# A helical minibinder against an archaeal SCP2 domain

The binder covered a mostly helical surface of the SCP2 domain-containing protein from a Euryarchaeota archaeon, where a patch of leucines and isoleucines lay among charged and polar side chains. It was a 77-residue minibinder that met this surface with an N-terminal loop and two helices. All structures were computed, and the effect of each mutation was inferred from the predicted interface rather than measured.

Target sequence: MSKMFTEEWFHSFCEMINGDKRYNSNGKGWLWDVDFVIRGDENSNAIKPGLNVRARLKLRDGRCEGVELVKREMERRDGYVIEGKASTWEGVIEGRMTIINAILKGDLSVTGNMRKLTEYILAANDLVRIARMVK

Starting binder: NKPPPLSREELEEEIEFLEEFEKFIIEEIEKLKDELKKAKGNGGKKKKLKARIKKLKTMLAIVKIRVAQAKAILAGQ

Backbone model:
Amino acid sequence: MSKMFTEEWFHSFCEMINGDKRYNSNGKGWLWDVDFVIRGDENSNAIKPGLNVRARLKLRDGRCEGVELVKREMERRDGYVIEGKASTWEGVIEGRMTIINAILKGDLSVTGNMRKLTEYILAANDLVRIARMVK
Amino acid sequence: NKPPPLSREELEEEIEFLEEFEKFIIEEIEKLKDELKKAKGNGGKKKKLKARIKKLKTMLAIVKIRVAQAKAILAGQ
Repeated sequence: MSKMFTEEWFHSFCEMINGDKRYNSNGKGWLWDVDFVIRGDENSNAIKPGLNVRARLKLRDGRCEGVELVKREMERRDGYVIEGKASTWEGVIEGRMTIINAILKGDLSVTGNMRKLTEYILAANDLVRIARMVK
Repeated sequence: NKPPPLSREELEEEIEFLEEFEKFIIEEIEKLKDELKKAKGNGGKKKKLKARIKKLKTMLAIVKIRVAQAKAILAGQ
């Protein structure tokens, strides 16, 4: 079973976010939870087809205050959701495509205020960089 | 308290990322403008293309500001 996208992986990710000076700076002023929705697919090393992971990161002012694996039923109107196939997420994290290209091409879909997300795009890129370093 | 300042190398990496983002947005806007010119007799398609171009121009303005801010910080080092 792949280590990536497990509950343990997300907790480590959150801890590493808190220790990253670039994210601590670039994420300052961010006030909303971000849900990462990873849909398992046949091309994934981490998550097989038919399985899904939804991780809610409590990102606040350049820190990660916690992470929760959540069920689909929860609806969000004041938060952000970034959703895509596990193989797409793996490609972004491993550097085979940029998060920008994935979003612009529609391989990752965003629910939330796109203007605000664009204002924090450096913070988003920091999260990708940090994710790549999680063991 | 403020986090430590980014190194010159880290700032240069951020600027490179932002400039790449800027280039992608400009290229997409140009592609959509060409599609708009070709959308004769399809008012619905034209409206969708115009709306998307408008959104991308807003994103471009934001990215240009972030590029200028990052370059100003670098120049102060």

Each variant was made from the reference, meaning the best design up to that point. Mutations always refer to the binder.

## The two helices and the adjoining loop

The first variant combined K46R and I62S in helix 2. K46 had no steady contact with the target, whereas I62 lay against target R115, T118 and E119. Predicted affinity was far lower, and the binder could not be placed reliably. Serine probably offered too little nonpolar surface to replace isoleucine, although K46R was not tested separately.

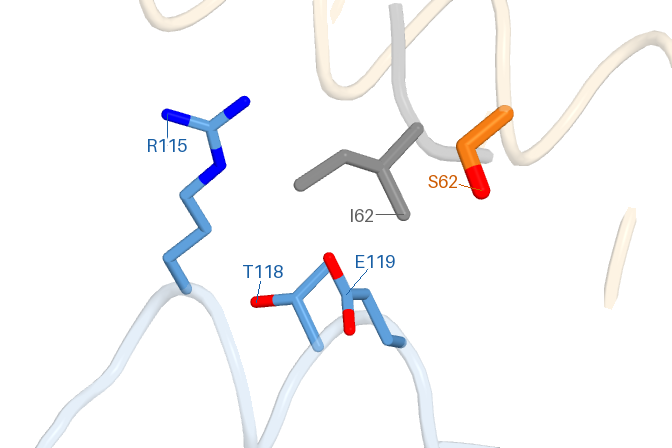
I62S beside target R115, T118 and E119, with the old side chain in gray, the new one in orange and target residues in blue. Dashes in these pictures mark polar contacts in a single prediction; the description keeps to bonds found in a majority of the models.

Next came P4S, F17I and E20I. In the loop, P4 grazed target K21; in helix 1, F17 rested on target I100, I121, L122 and N125, and E20 had no regular partner. This variant came out far behind in the prediction, with no dependable binding mode. Reshaping position 17 may have disturbed the packing, but its effect could not be separated from the other two.

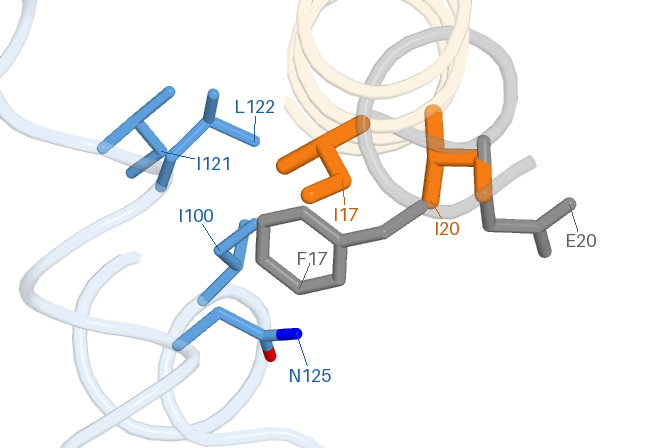
F17I and E20I, with target I100, I121, L122 and N125.

L6I and E14P altered the loop and helix 1 together. L6 touched target R22, while E14 hydrogen-bonded to target N26, leaned on L122 and sat near the like-charged D126. The pair gave much lower predicted affinity and an uncertain complex. Proline lacks the backbone hydrogen-bond donor that a helix needs, which made it the likelier cause.

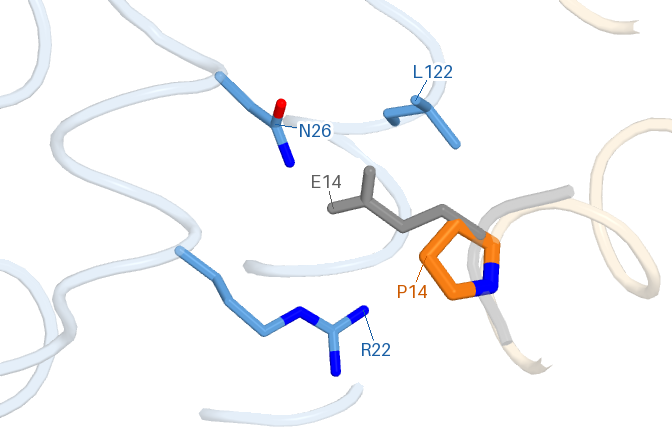
E14P beside target R22, N26 and L122.

P3F and E14N changed that same glutamate along with a loop proline that rested on target S25. The variant came out ahead in the prediction and became the reference, carrying both mutations forward. F3 lay against target N24, and N14 hydrogen-bonded to target R22 while still touching L122. Binder P4 and L6 also picked up packing against target K21 and S25, respectively. Removing a negative charge near target D126 may have helped, as may a better-seated loop.

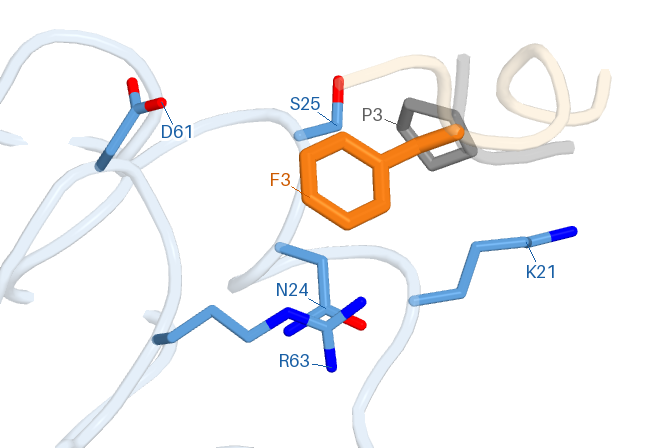
P3F among target K21, N24, S25, D61 and R63.

## The hydrophobic patch and its rim

F21I was paired with R66N. F21 had covered target I100, T118 and I121, and R66 had hydrogen-bonded to the backbone of target E119. Predicted affinity was lower than for the reference. N66 kept the backbone bond, but I21 no longer reached target T118. Binder F17 and F24 both lost target I100, while binder L56 gained target L104. Looser packing around the patch seemed a plausible explanation.

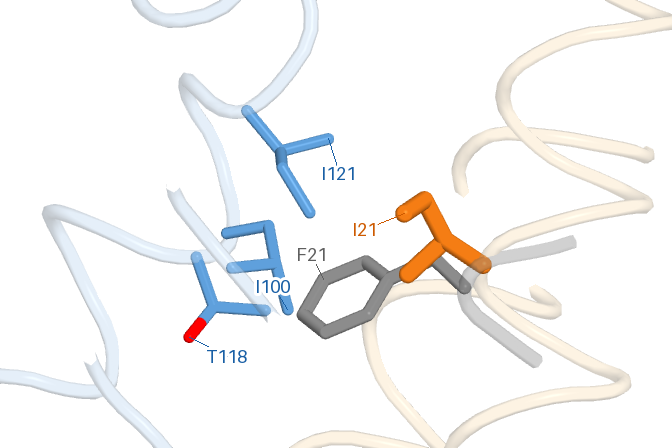
F21I with target I100, T118 and I121.

L18K and F21L replaced the same phenylalanine and a leucine that sat against target L122. In the prediction this variant fell far behind, and no convincing arrangement of the two chains emerged. Bringing a charged lysine up to a target leucine may have been costly, though F21L could also have contributed.

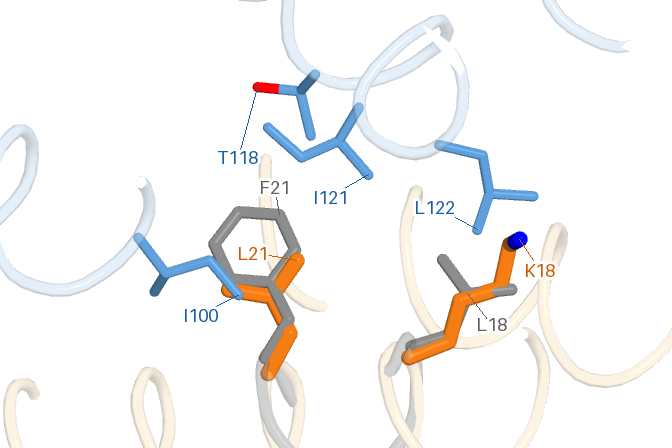
F21L and L18K laid onto the reference pose, with target I100, T118, I121 and L122.

E10M, F17L and F21R ran along helix 1. E10 had formed a salt bridge with target K21 and touched R22, and the two phenylalanines had shared target I100 and I121. Predicted affinity was much lower, with the binder's position left unresolved. Giving up a salt bridge while replacing both rings perhaps removed too much support at once.

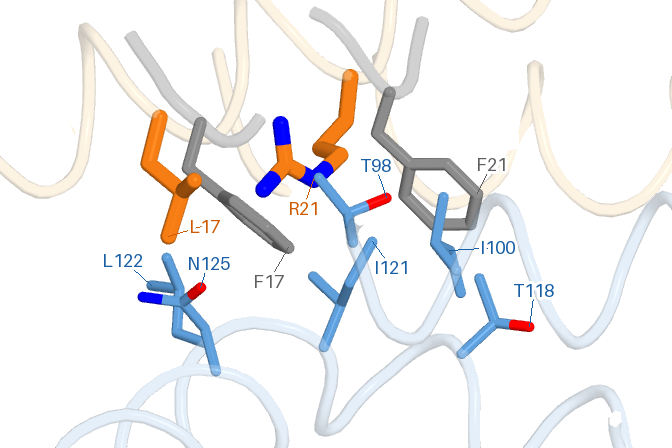
F21R and F17L, with target T98, I100, T118, I121, L122 and N125.

On helix 2, I62F and R66Q changed the isoleucine lying on target R115, T118 and E119 and the arginine bonded to the backbone of target E119. The result was far behind the reference in the prediction, without a trustworthy pose. Taken with I62S, this suggested that position 62 suited a medium-sized aliphatic side chain, although neither mutation was made alone.

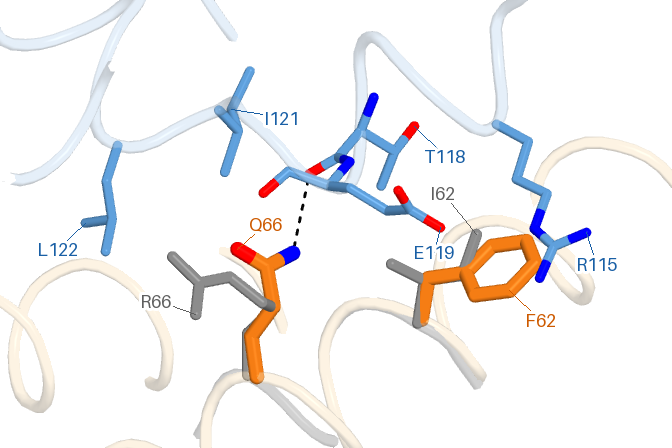
I62F and R66Q beside target R115, T118, E119, I121 and L122.

Another variant carried P4D, T58Q and R66Y, at positions that contacted target K21, R115 and the E119 backbone, respectively. Its predicted affinity was far lower. Y66 kept the backbone bond and added packing against target E119, but D4 had no steady partner and Q58 only brushed target R115. Binder F3 and L6 also lost target N24 and S25, so a loosened loop may have accounted for part of the drop.

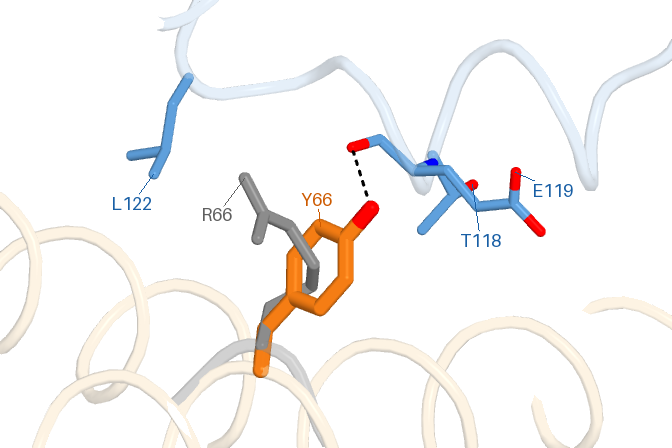
R66Y with target T118, E119 and L122.

## The N-terminal loop and the helical face

F3I and L18M exchanged one hydrophobic residue for another at two sites, F3 against target N24 and L18 against target L122. The prediction put this variant far behind. Yet I3 touched target N24 and S25, and M18 still met target L122, so the contacts did not explain the loss.

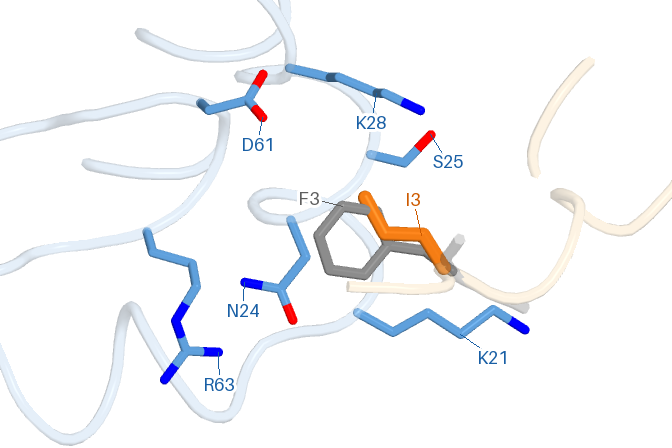
F3I among target K21, N24, S25, K28, D61 and R63.

F3Y and L6R both lay in the loop, where F3 touched target N24 and L6 rested on target R22 and S25. Predicted affinity was much lower, and the complex was too uncertain to read contacts from. An arginine at position 6 may have been repelled by target K21 and R22; the part played by the tyrosine remained unknown.

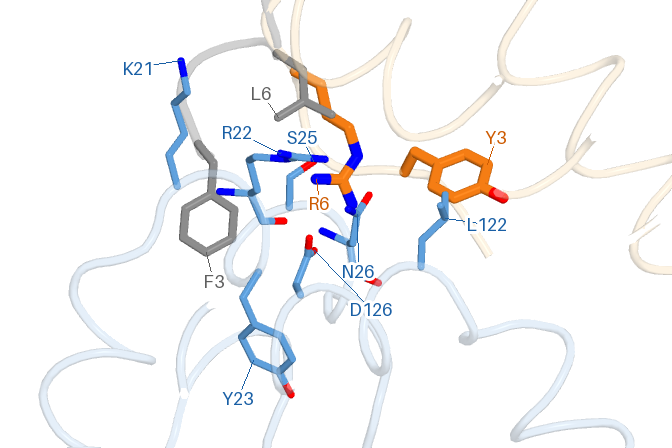
L6R and F3Y laid onto the reference pose, with target residues including K21, R22, S25 and N26.

V63W was a single mutation in helix 2, at a valine that only skimmed target T118. It came out far behind in the prediction, with no well-defined placement on the target. There was probably no room for tryptophan, either at the interface or between the binder's own helices.

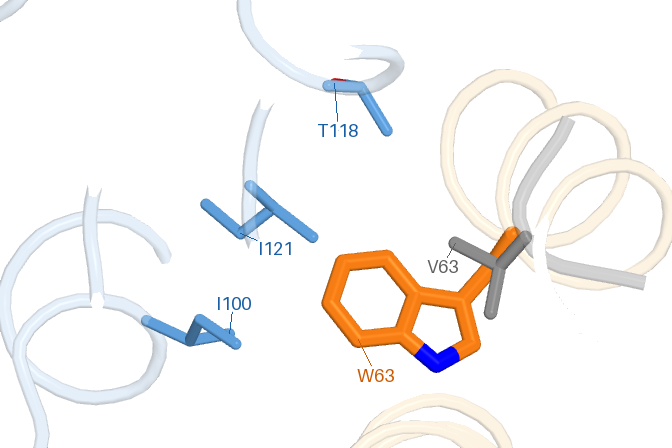
V63W beside target I100, T118 and I121.

K2R, also made alone, changed a loop lysine that had no steady target contact. Predicted affinity was higher, and the mutation joined P3F and E14N in the reference. R2 sat near target K28, a like-charge pairing that did not explain the gain. However, binder P5 acquired a backbone hydrogen bond to target K21, suggesting an indirect benefit through the seating of the loop.

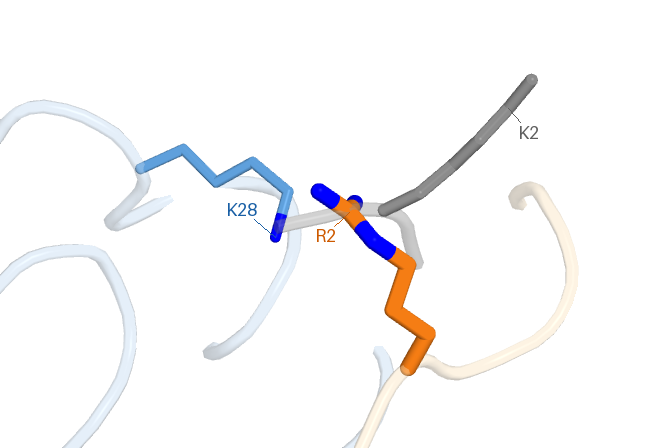
K2R near target K28, with the earlier binder laid onto the new pose.

## Along helix 1 and its flanking contacts

F17T, F24Q and E28F were introduced together. F17 had touched target I100, I121, L122 and N125, F24 had lain on target I100, N101 and L104, and E28 had lacked a consistent partner. The variant came out ahead in the prediction, and all three mutations passed into the reference.

T17 kept target L122 and N125, Q24 hydrogen-bonded to target T98 while touching I100, and F28 reached target L104 and K105. Binder N14 added a hydrogen bond to target N26, binder F21 traded target T118 for T98 and N125, and binder M59 lost target L104. A ring at position 17 was thus dispensable in this setting, perhaps because the new contacts farther along the helix compensated.

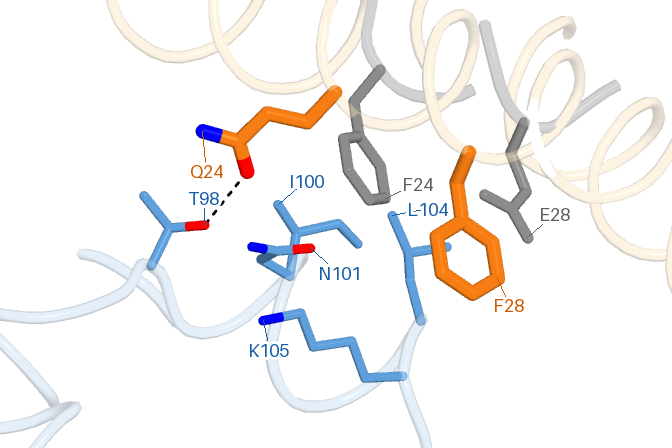
F24Q and E28F, with target T98, I100, N101, L104 and K105.

F21D put an acidic residue in place of the ring that now lay on target T98, I100, I121 and N125. Predicted affinity was about the same, and the reference kept F21. D21 touched target I100 and hydrogen-bonded to N125, while binder F3 lost target G19 and D20, and binder I25 lost target L104. The new bond may have offset the lost packing. This also cautioned against blaming the earlier losses on position 21 alone, since those variants carried other mutations in a different background.

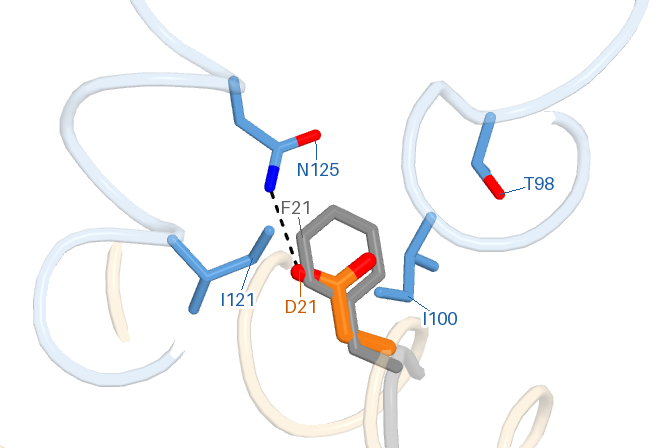
F21D beside target T98, I100, I121 and N125.

E10D, Q24V and I62Q spanned both helices. E10 had supplied the salt bridge to target K21, Q24 the hydrogen bond to target T98, and I62 the packing against target R115, T118 and E119. This combination came out behind in the prediction. D10 touched only target R22, and V24 met target I100 and N101 without the bond to T98. Q62 bonded to the backbone of target R115 but lost E119. Binder M59 regained target L104, while binder F3 slipped off target G19, D20 and K21. The lost interactions plausibly outweighed the new ones.

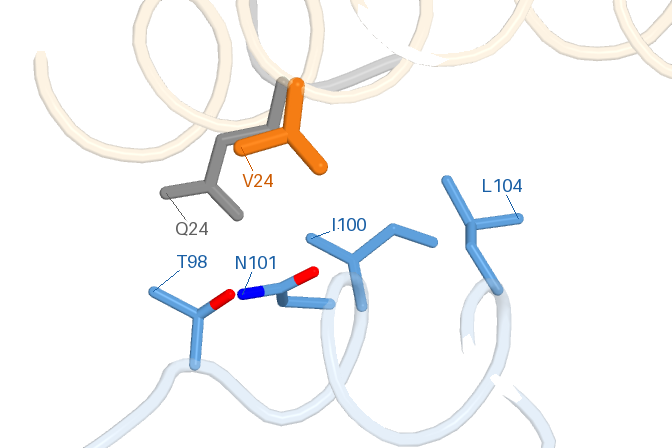
Q24V with target T98, I100, N101 and L104.

N1V, F3A and Q24R changed that glutamine and two loop residues: N1, hydrogen-bonded to target R63, and F3, spread over target G19, D20, K21 and N24. Predicted affinity was lower. V1 had no steady contact, A3 kept only target N24, and R24 only target I100. Binder F21, I25 and L56 also lost target T98, I100 and L104, respectively. Thinner contact at both ends of the interface was the likely cause.

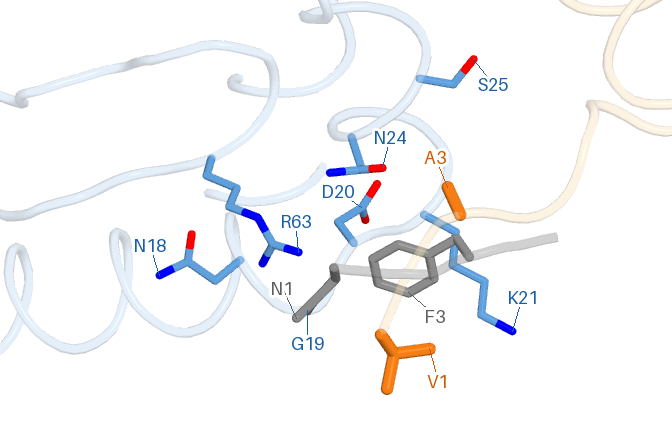
F3A and N1V, with target residues including G19, D20, K21, N24 and R63.

## The interface as a whole

The best design carried K2R, P3F, E14N, F17T, F24Q and E28F. It came out far ahead of the starting binder in the prediction, with a confidently modelled interface.

Final binder: NRFPPLSREELEENIETLEEFEKQIIEFIEKLKDELKKAKGNGGKKKKLKARIKKLKTMLAIVKIRVAQAKAILAGQ

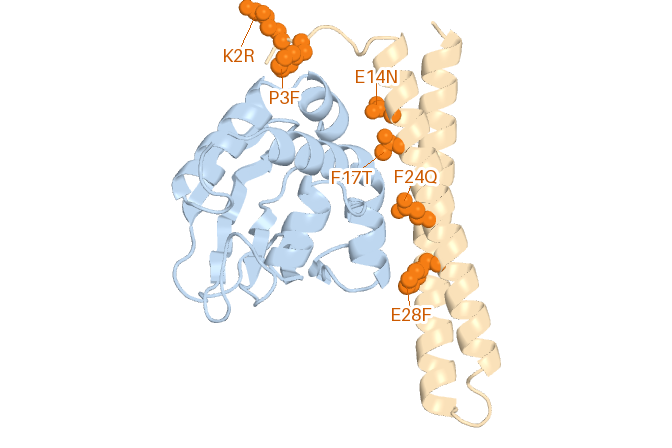
The whole final complex, with the target in pale blue, the binder in pale orange and side chains that differ from the start as orange spheres.

The predictions favored nonpolar cover for target I100, L104, I121 and L122, supplied by binder L18, F21, I25, F28 and L56, with I62 against the target's R115 to E119 stretch. Around this they favored polar partners: binder E10 and E13 for target K21 and R22, a neutral N14 for target R22 and N26, and Q24 for target T98. The loop did best with arginine at position 2, phenylalanine at 3, proline at 4 and leucine at 6. Position 17 accepted threonine alongside Q24 and F28, and in that background position 21 tolerated aspartate.

Most of these preferences rested on combined mutations and were therefore tentative. The predictions argued most directly against tryptophan at binder position 63, and more cautiously against proline within helix 1, positive charge at positions 6 and 18, shortening E10, or replacing I62 with a polar or aromatic side chain.